Antibody Fv designs against Hymenobacter CsgE

The target was the curli production assembly/transport component CsgE from Hymenobacter (residues unprefixed): MPPAKLEEALRLMLRADSASQHAGAESAGLVLDQALSKPGHDFYDLFYNSFEAPPGSNDFTVLVGERPGRGNSSLVVLTVNDQELIETPLPTRLDQMEELVAQAVEIAQGFLVEAQNVSRQLESGRRTPLEVY

Starting Fv (heavy chain H:, light chain L:, each numbered sequentially): VH: EVQLQESGPSLVKPSQTLSLTCSVTGDSITSRGWSWIRKFPGNKLEYMGYINSVGQTYYHPSLKSRISITRDTSKNQYYLQLNSVTTEDTATYYCASLNLDVWGAGTTVTVSS VL: DIVLTQSPATLSVTPGDSVSLSCRASQSIESWLHWYQQKSHESPRLLIKYASTLESGIPSRFSGSGSGTDFTLSINSVETEDFGMYFCQQNYSMPLTFGGGTKLEIK

The predicted pose of the binder on its target:
Amino acid sequence: MPPAKLEEALRLMLRADSASQHAGAESAGLVLDQALSKPGHDFYDLFYNSFEAPPGSNDFTVLVGERPGRGNSSLVVLTVNDQELIETPLPTRLDQMEELVAQAVEIAQGFLVEAQNVSRQLESGRRTPLEVY
Amino acid sequence: EVQLQESGPSLVKPSQTLSLTCSVTGDSITSRGWSWIRKFPGNKLEYMGYINSVGQTYYHPSLKSRISITRDTSKNQYYLQLNSVTTEDTATYYCASLNLDVWGAGTTVTVSS
Amino acid sequence: DIVLTQSPATLSVTPGDSVSLSCRASQSIESWLHWYQQKSHESPRLLIKYASTLESGIPSRFSGSGSGTDFTLSINSVETEDFGMYFCQQNYSMPLTFGGGTKLEIK
Repeated sequence: MPPAKLEEALRLMLRADSASQHAGAESAGLVLDQALSKPGHDFYDLFYNSFEAPPGSNDFTVLVGERPGRGNSSLVVLTVNDQELIETPLPTRLDQMEELVAQAVEIAQGFLVEAQNVSRQLESGRRTPLEVY
Repeated sequence: EVQLQESGPSLVKPSQTLSLTCSVTGDSITSRGWSWIRKFPGNKLEYMGYINSVGQTYYHPSLKSRISITRDTSKNQYYLQLNSVTTEDTATYYCASLNLDVWGAGTTVTVSS
Repeated sequence: DIVLTQSPATLSVTPGDSVSLSCRASQSIESWLHWYQQKSHESPRLLIKYASTLESGIPSRFSGSGSGTDFTLSINSVETEDFGMYFCQQNYSMPLTFGGGTKLEIK
């Protein structure tokens, strides 16, 4: 098997494993690929490789979904714990995709940190509910 | 092992709503996304849309005004509704996993007066 | 929309023959092409994903090749259970589209 085809096969196996196998008991949460097209899957791959859950995050779900855009384009929908945080056009250029993914990682991490802060405050009886963006 | 089974009427009159059920066994419908596909006479396949594990949907642009995909997590079922059907909606309808690696057997629906 | 054109429409062969089925995309889809088999009165069955990756449980006589616009499904030594319809499908871009199919039938 040519090296390029082997690398592609390994990437496909890791992608399939990420979509279904990150639900194990040892995982702090799930990052699911439920996109349809290449740009949506590319977003997922870059997001997954860049995203590190904040310390103390437990039982979260991040879901990458896809909605129709203009013409043949589509929108990425990033959902964390059933909250839609992002709905934006999927770029096809790598530099634009990398920029979008960096922003999405920051948004997801910020949401999870704020969810932790609200949870700790509610256990102490002192905090207003988490703001929805 | 995941299995999918379509059910619903085999005959629908023009202008009515086509309603189909997909019953899923061997997995929770919230663990992955699920699709509807149809095959017209002459073997032309069309991807109709999906519902993902949190209930968000995607619809083929040509069907967007007429299609609805929903689910009932307590019954482990998801549904297709297609409004205002015409004879051009006569097809075999399939439910399938999001990645199209597991399909139901299909149910043939004829739209006829 | 990306159009997938399959040829031939019908391919008549004798068991034991080796065959190739063609799928051509209207634009480059890189390797985002998948192959399905559908026998009469059965569910479609995924054979090959991403142009050349054999799906688990599919016999090794099936193989896929190609990238860009031209793709081939090959069956080495056709068996009687292989007769039926074969479809290609792309998810390079939305909407997802299928080819028109090739019927593999006994000569």

All structures and binding outcomes were computed, and none was checked by experiment.

1. Introducing H:Ser53 to Met, H:Leu98 to Tyr and L:Ser93 to Asn sharply decreased predicted affinity relative to the start. In CDR-H2, methionine reached Leu32 and Leu63 but gave up serine's side-chain hydrogen bond to Gln34. In CDR-H3, tyrosine bonded to the Asp33 backbone but left Leu36. Either loss may have mattered, while L:Asn93 stayed peripheral.

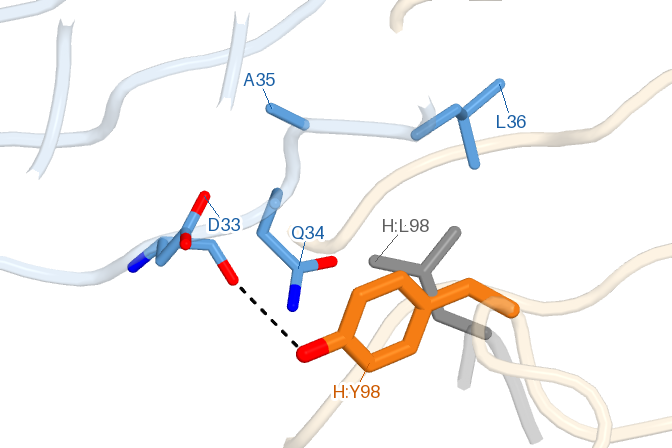
H:Leu98 to Tyr near Asp33, Gln34 and Leu36, with the old side chain gray, the new orange and the target blue. Only one of the repeated predictions is pictured each time, with dashes for its possible hydrogen bonds; only those that persist from model to model count as bonds in the text.

2. With H:Tyr50 to Lys and H:Ser53 to Thr, binding would probably be severely compromised. No reliable complex emerged. H:Tyr50 in CDR-H2 had rested against Leu36 and hydrogen-bonded to the Gln34 and Glu66 backbones, a role that flexible, charged lysine seemed ill suited to fill.

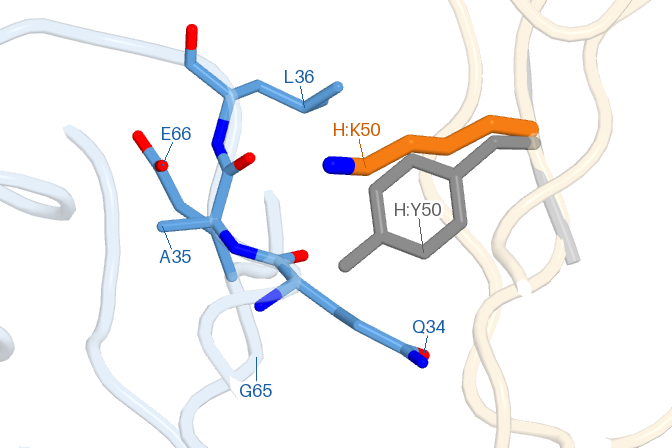
H:Tyr50 to Lys, overlaid on the earlier pose near Gln34, Leu36 and Glu66.

3. For H:Arg32 to Asn, H:Asn52 to Thr and H:Tyr58 to Phe, the predicted binding outlook was positive, and this design became the running best. In CDR-H2, H:Thr52 kept Leu63 but left Gln34. Without its hydroxyl, the H:58 ring traded Leu36 and Pro68 for Gly65, Glu66 and Val77, retaining Arg67. H:Pro61 and L:Met94 picked up Pro68, the latter also Glu66, while H:Asn32 still only grazed Gln34. This repacking may have helped, though no swap was isolated.

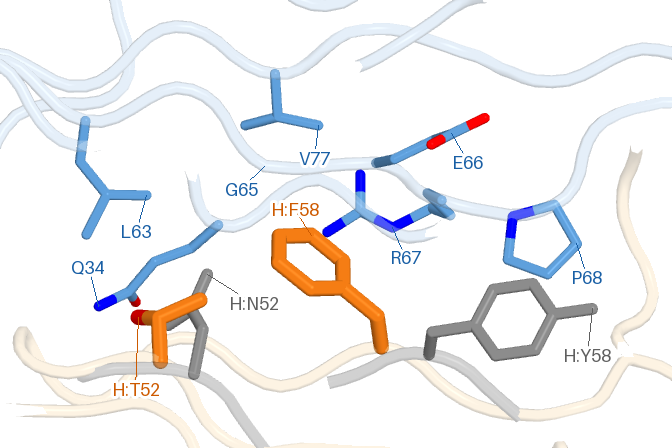
H:Tyr58 to Phe and H:Asn52 to Thr near Leu63, Glu66, Arg67 and Val77.

4. The variant with H:Gly33 to Ser and H:Ser53 to Phe was predicted to bind far less avidly than the running best. H:Ser33 in CDR-H1 gained a hydrogen bond to Gln34, but H:Phe53 replaced its own bonds there with packing against Leu32, Gln34 and Leu63. The binder shifted and H:Val54 lost Leu63, suggesting that the ring was hard to accommodate.

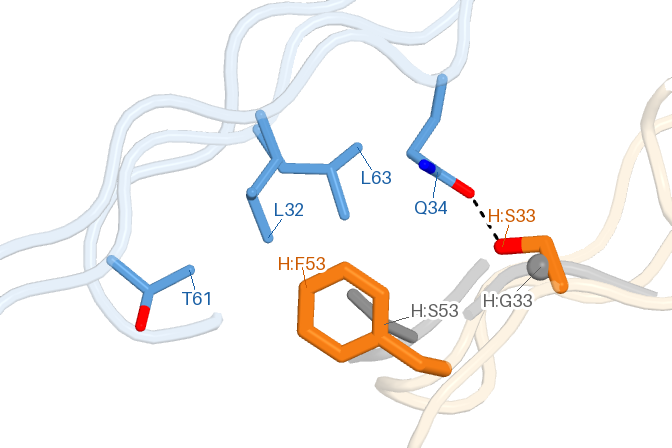
H:Ser53 to Phe and H:Gly33 to Ser near Leu32, Gln34 and Leu63.

5. When H:Ser53 to Thr and L:Met94 to Phe were assessed, modelled binding was weaker than the running best's. Threonine kept the backbone bond to Gln34 but, despite its hydroxyl, lost the side-chain bond. In CDR-L3, phenylalanine held Leu36 and Pro68 but missed Glu66 and Ser74, perhaps lacking methionine's flexibility.

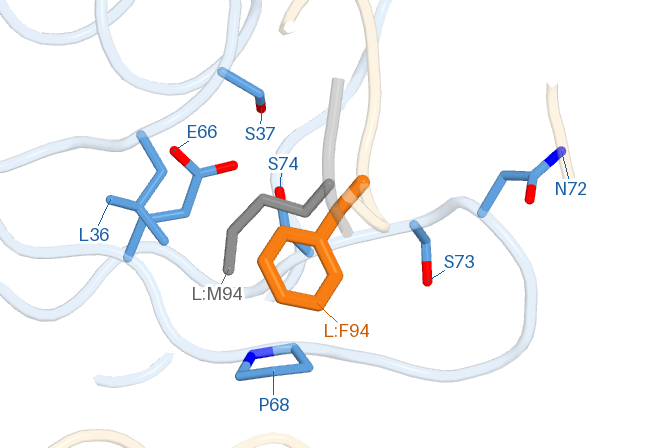
L:Met94 to Phe among Leu36, Glu66, Pro68 and Ser74.

6. Introducing L:Lys49 to Asn and L:Tyr50 to Ser greatly decreased expected affinity. The original residues, where the framework meets CDR-L2, had both lain against Leu12. Shorter polar side chains would plausibly cover that leucine poorly, although the model was too uncertain to show it.

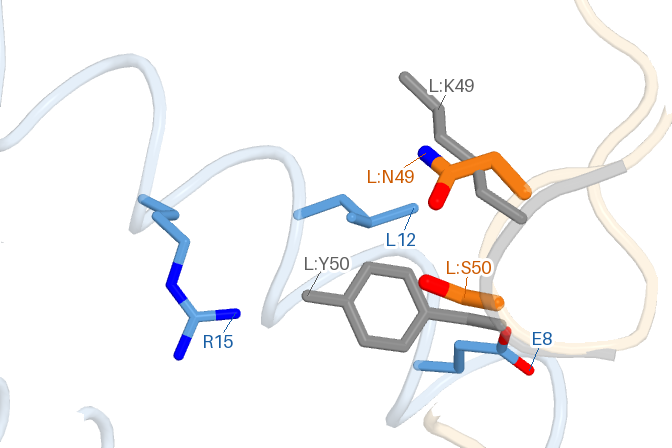
L:Tyr50 to Ser and L:Lys49 to Asn, placed on the earlier pose near Glu8, Leu12 and Arg15.

7. With H:Phe58 to Leu, H:Leu98 to Gln and L:Ser52 to Asn, binding was expected to be compromised. H:Leu58 lost Gly65 and Val77, L:Met94 lost Glu66, and L:Asn52 no longer brushed Lys5. H:Gln98 bonded to the Asp33 and Ala35 backbones but abandoned Leu36. The new polar contacts apparently did not repay the lost packing.

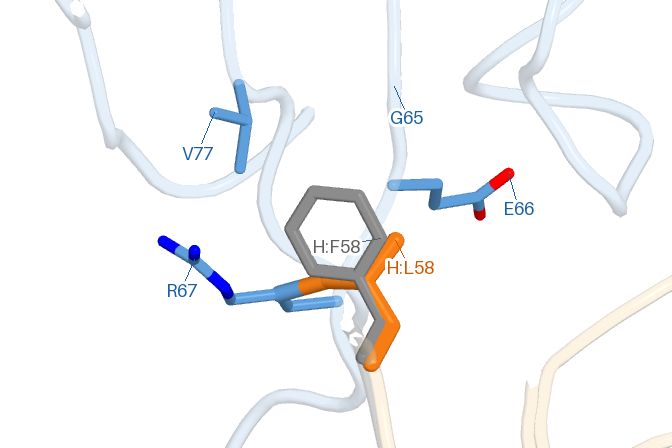
H:Phe58 to Leu beside Gly65, Glu66, Arg67 and Val77.

8. For L:Ser93 to Val and L:Leu96 to Phe, the computed binding outlook was strongly negative. In CDR-L3, L:Ser93 had only skimmed Ser37 and Asn72, whereas L:Leu96 had sat against Leu36. A ring there may have crowded that leucine, but the binder could not be placed reliably.

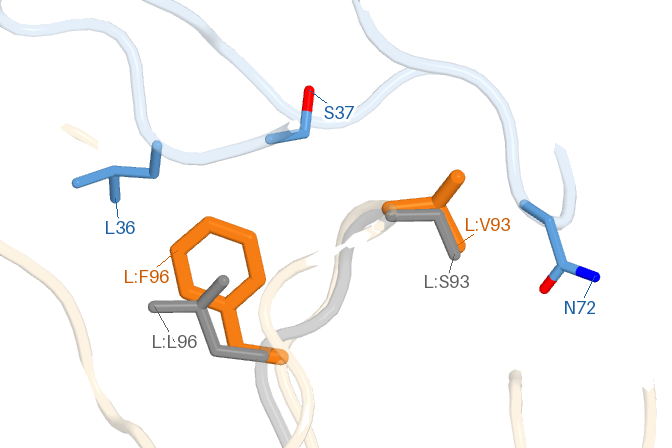
L:Leu96 to Phe and L:Ser93 to Val near Leu36, Ser37 and Asn72.

9. The variant with H:Gly33 to Ser and L:Met94 to Asn was expected to bind much less avidly than the running best. Its contacts were unresolved. Short, polar asparagine probably could not reproduce methionine's reach across Leu36, Glu66, Pro68 and Ser74, and serine added bulk near Gln34.

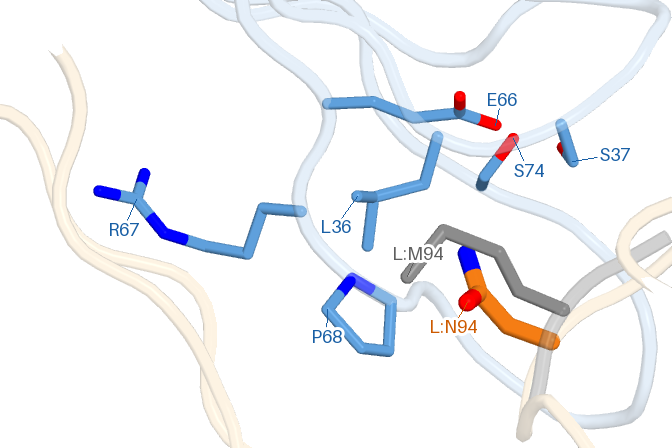
L:Met94 to Asn, overlaid on the earlier pose among Leu36, Glu66, Pro68 and Ser74.

10. When L:Ala51 to Glu, L:Ser52 to Met and L:Leu96 to Tyr were assessed, predicted binding fell far below the running best's, with no dependable structure. The CDR-L2 positions had made little contact, so crowding of Leu36 by L:Tyr96 was a plausible cause, though the added charge could also have contributed.

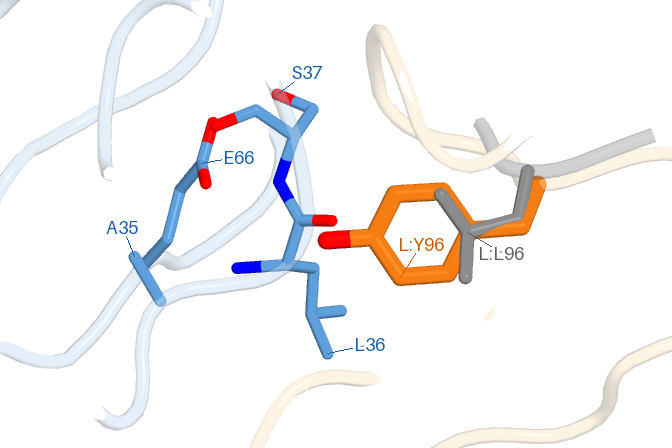
L:Leu96 to Tyr, placed on the earlier pose near Ala35, Leu36 and Glu66.

11. Introducing H:Thr52 to Gly, H:Ser53 to Asn and L:Tyr92 to Leu steeply decreased computed affinity and left the binder's position uncertain. The original residues had engaged Leu63, Gln34 and Lys38, respectively. Glycine offered Leu63 no side chain and may also have loosened CDR-H2.

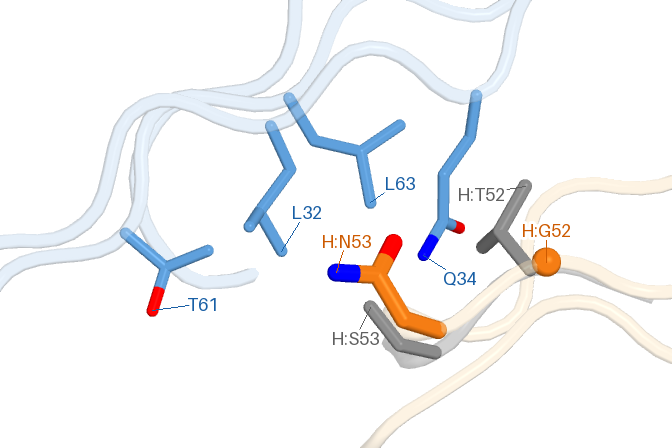
H:Ser53 to Asn and H:Thr52 to Gly, overlaid on the earlier pose near Gln34 and Leu63.

12. With L:Trp32 to Tyr and L:Met94 to Phe, binding was predicted to be badly compromised. The smaller CDR-L1 ring kept Lys38 but lost His41, and L:Phe94 again missed Glu66 and Ser74. A backbone hydrogen bond gained between L:Tyr92 and Lys38 apparently could not compensate.

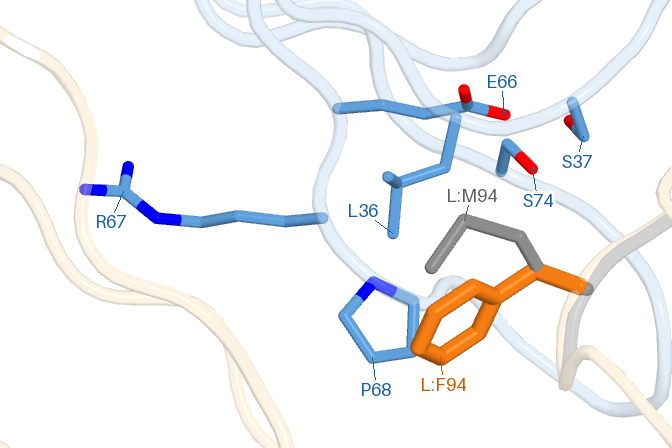
L:Met94 to Phe near Leu36, Glu66, Arg67, Pro68 and Ser74.

13. For H:Asn32 to Phe, H:Leu98 to Trp and L:Ser93 to Gly, the modelled binding outlook was negative. H:Phe32 and L:Gly93 stayed at the margins. Tryptophan spread over Asp33, Gln34, Ala35 and His41 but lost Leu36, suggesting that broader contact was no substitute for that leucine pairing.

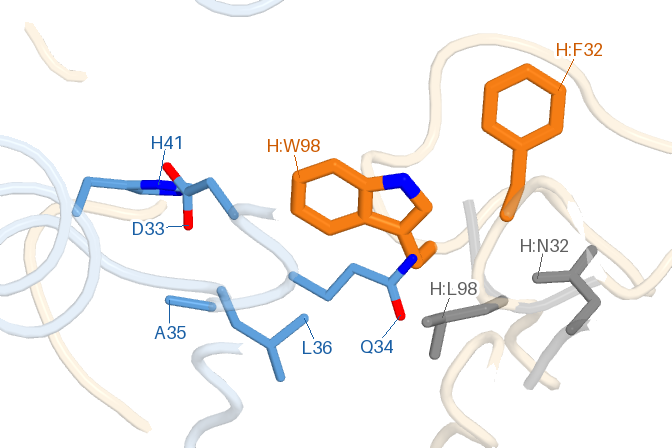
H:Leu98 to Trp and H:Asn32 to Phe near Asp33, Gln34, Leu36 and His41.

14. The variant with H:Gly33 to Ser, L:Ser52 to Trp and L:Tyr92 to His was predicted to bind far less avidly than the running best. L:Tyr92 had lain along Lys38, while H:Gly33 and L:Ser52 had only brushed Gln34 and Lys5. Without a trustworthy complex, the contacts did not explain the drop.

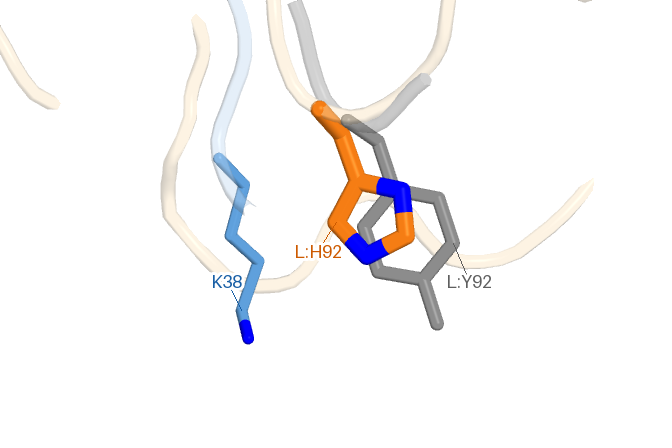
L:Tyr92 to His beside Lys38.

15. When H:Tyr50 to Asp, L:Asn91 to Thr and L:Ser93 to Gln were assessed, computed binding was much weaker than the running best's, and the geometry was uncertain. Aspartate probably could not span Gln34 and Glu66, and might have repelled the latter. Threonine may have disturbed the CDR-L3 hydrogen bonds from L:Asn91 to the Leu36 and Lys38 backbones.

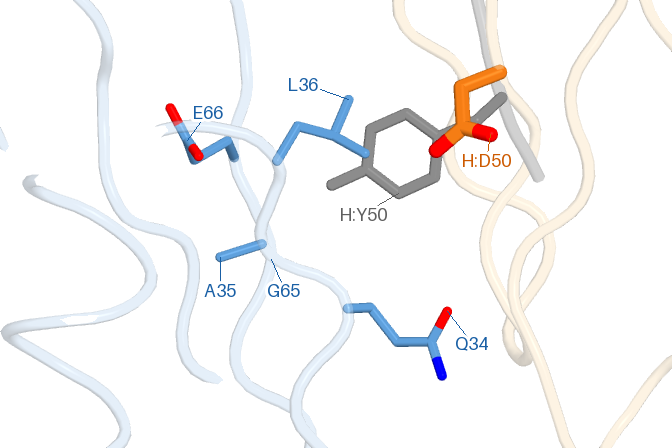
H:Tyr50 to Asp near Gln34, Leu36 and Glu66.

16. Introducing H:Gly33 to Asn, H:Leu98 to Phe and L:Asn91 to Phe greatly decreased predicted affinity, and no convincing arrangement was found. Each swap added bulk around the Gln34 to Lys38 stretch, possibly overfilling the site, and phenylalanine could not make L:Asn91's side-chain hydrogen bond to Leu36.

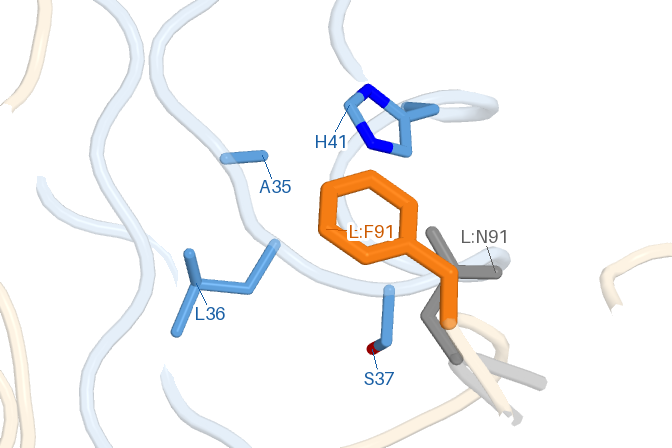
L:Asn91 to Phe, placed on the earlier pose near Leu36, Ser37 and His41.

17. With H:Thr57 to Val and H:Phe58 to Ser, binding was predicted to improve, and this design became the running best. In CDR-H2, H:Val57 formed a backbone hydrogen bond to Arg67, which threonine had only grazed. H:Ser58 gave up Gly65 and Val77 but stayed against Arg67 and bonded to the Glu66 backbone. H:Gln56 also bonded to Arg67, and H:Val54 reached Thr79. Together, the swaps may have let the loop settle closer to the target strand.

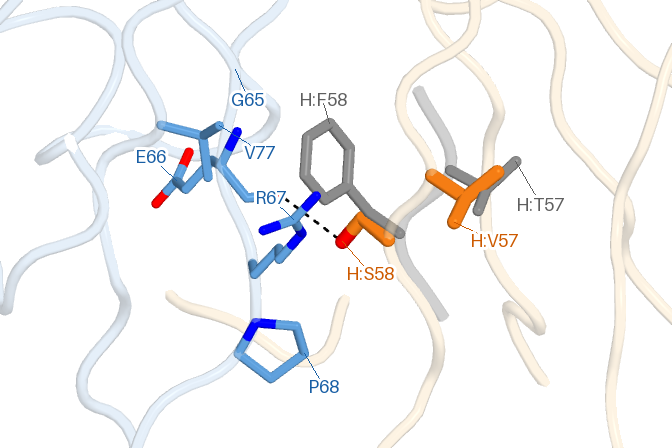
H:Phe58 to Ser and H:Thr57 to Val near Glu66, Arg67 and Val77.

Design 17 was the best overall, with a confidently modelled interface and far better predicted binding than the start. It carried H:Arg32 to Asn, H:Asn52 to Thr, H:Thr57 to Val and H:Tyr58 to Ser (by way of Phe).

Final Fv: VH: EVQLQESGPSLVKPSQTLSLTCSVTGDSITSNGWSWIRKFPGNKLEYMGYITSVGQVSYHPSLKSRISITRDTSKNQYYLQLNSVTTEDTATYYCASLNLDVWGAGTTVTVSS VL: DIVLTQSPATLSVTPGDSVSLSCRASQSIESWLHWYQQKSHESPRLLIKYASTLESGIPSRFSGSGSGTDFTLSINSVETEDFGMYFCQQNYSMPLTFGGGTKLEIK

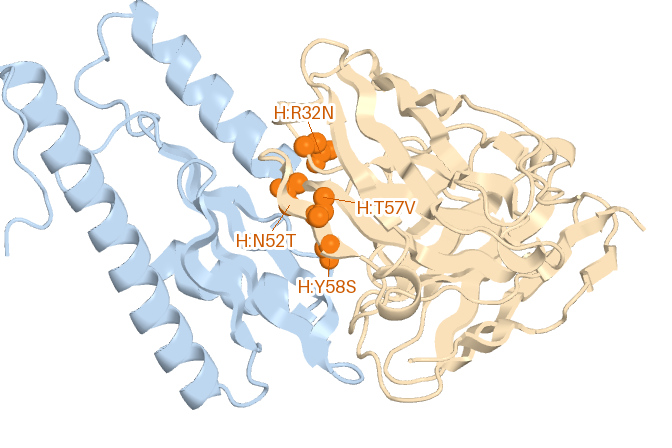
The final complex, with CsgE pale blue, the binder pale orange and side chains changed from the start as orange spheres.

The predictions favored a binder that enclosed Leu36 with aromatic H:Tyr47 and H:Tyr50, aliphatic H:Leu98 and L:Leu96, and flexible L:Met94. They favored small H:Gly33 and hydrogen-bonding H:Ser53 beside Gln34, the L:Asn91 amide against the target backbone, L:Trp32 against Lys38 and His41, and L:Tyr92 along Lys38. Both improved designs remodelled CDR-H2 along the Leu63 to Pro68 strand, ending with compact side chains and hydrogen bonds to Glu66 and Arg67. The predictions disfavored designs that replaced H:Ser53 or L:Met94, enlarged H:Gly33, put charge at H:50 or rings at H:98 or L:96, or shortened the side chains facing Leu12. Because swaps always came in groups, each of these preferences remained an inference.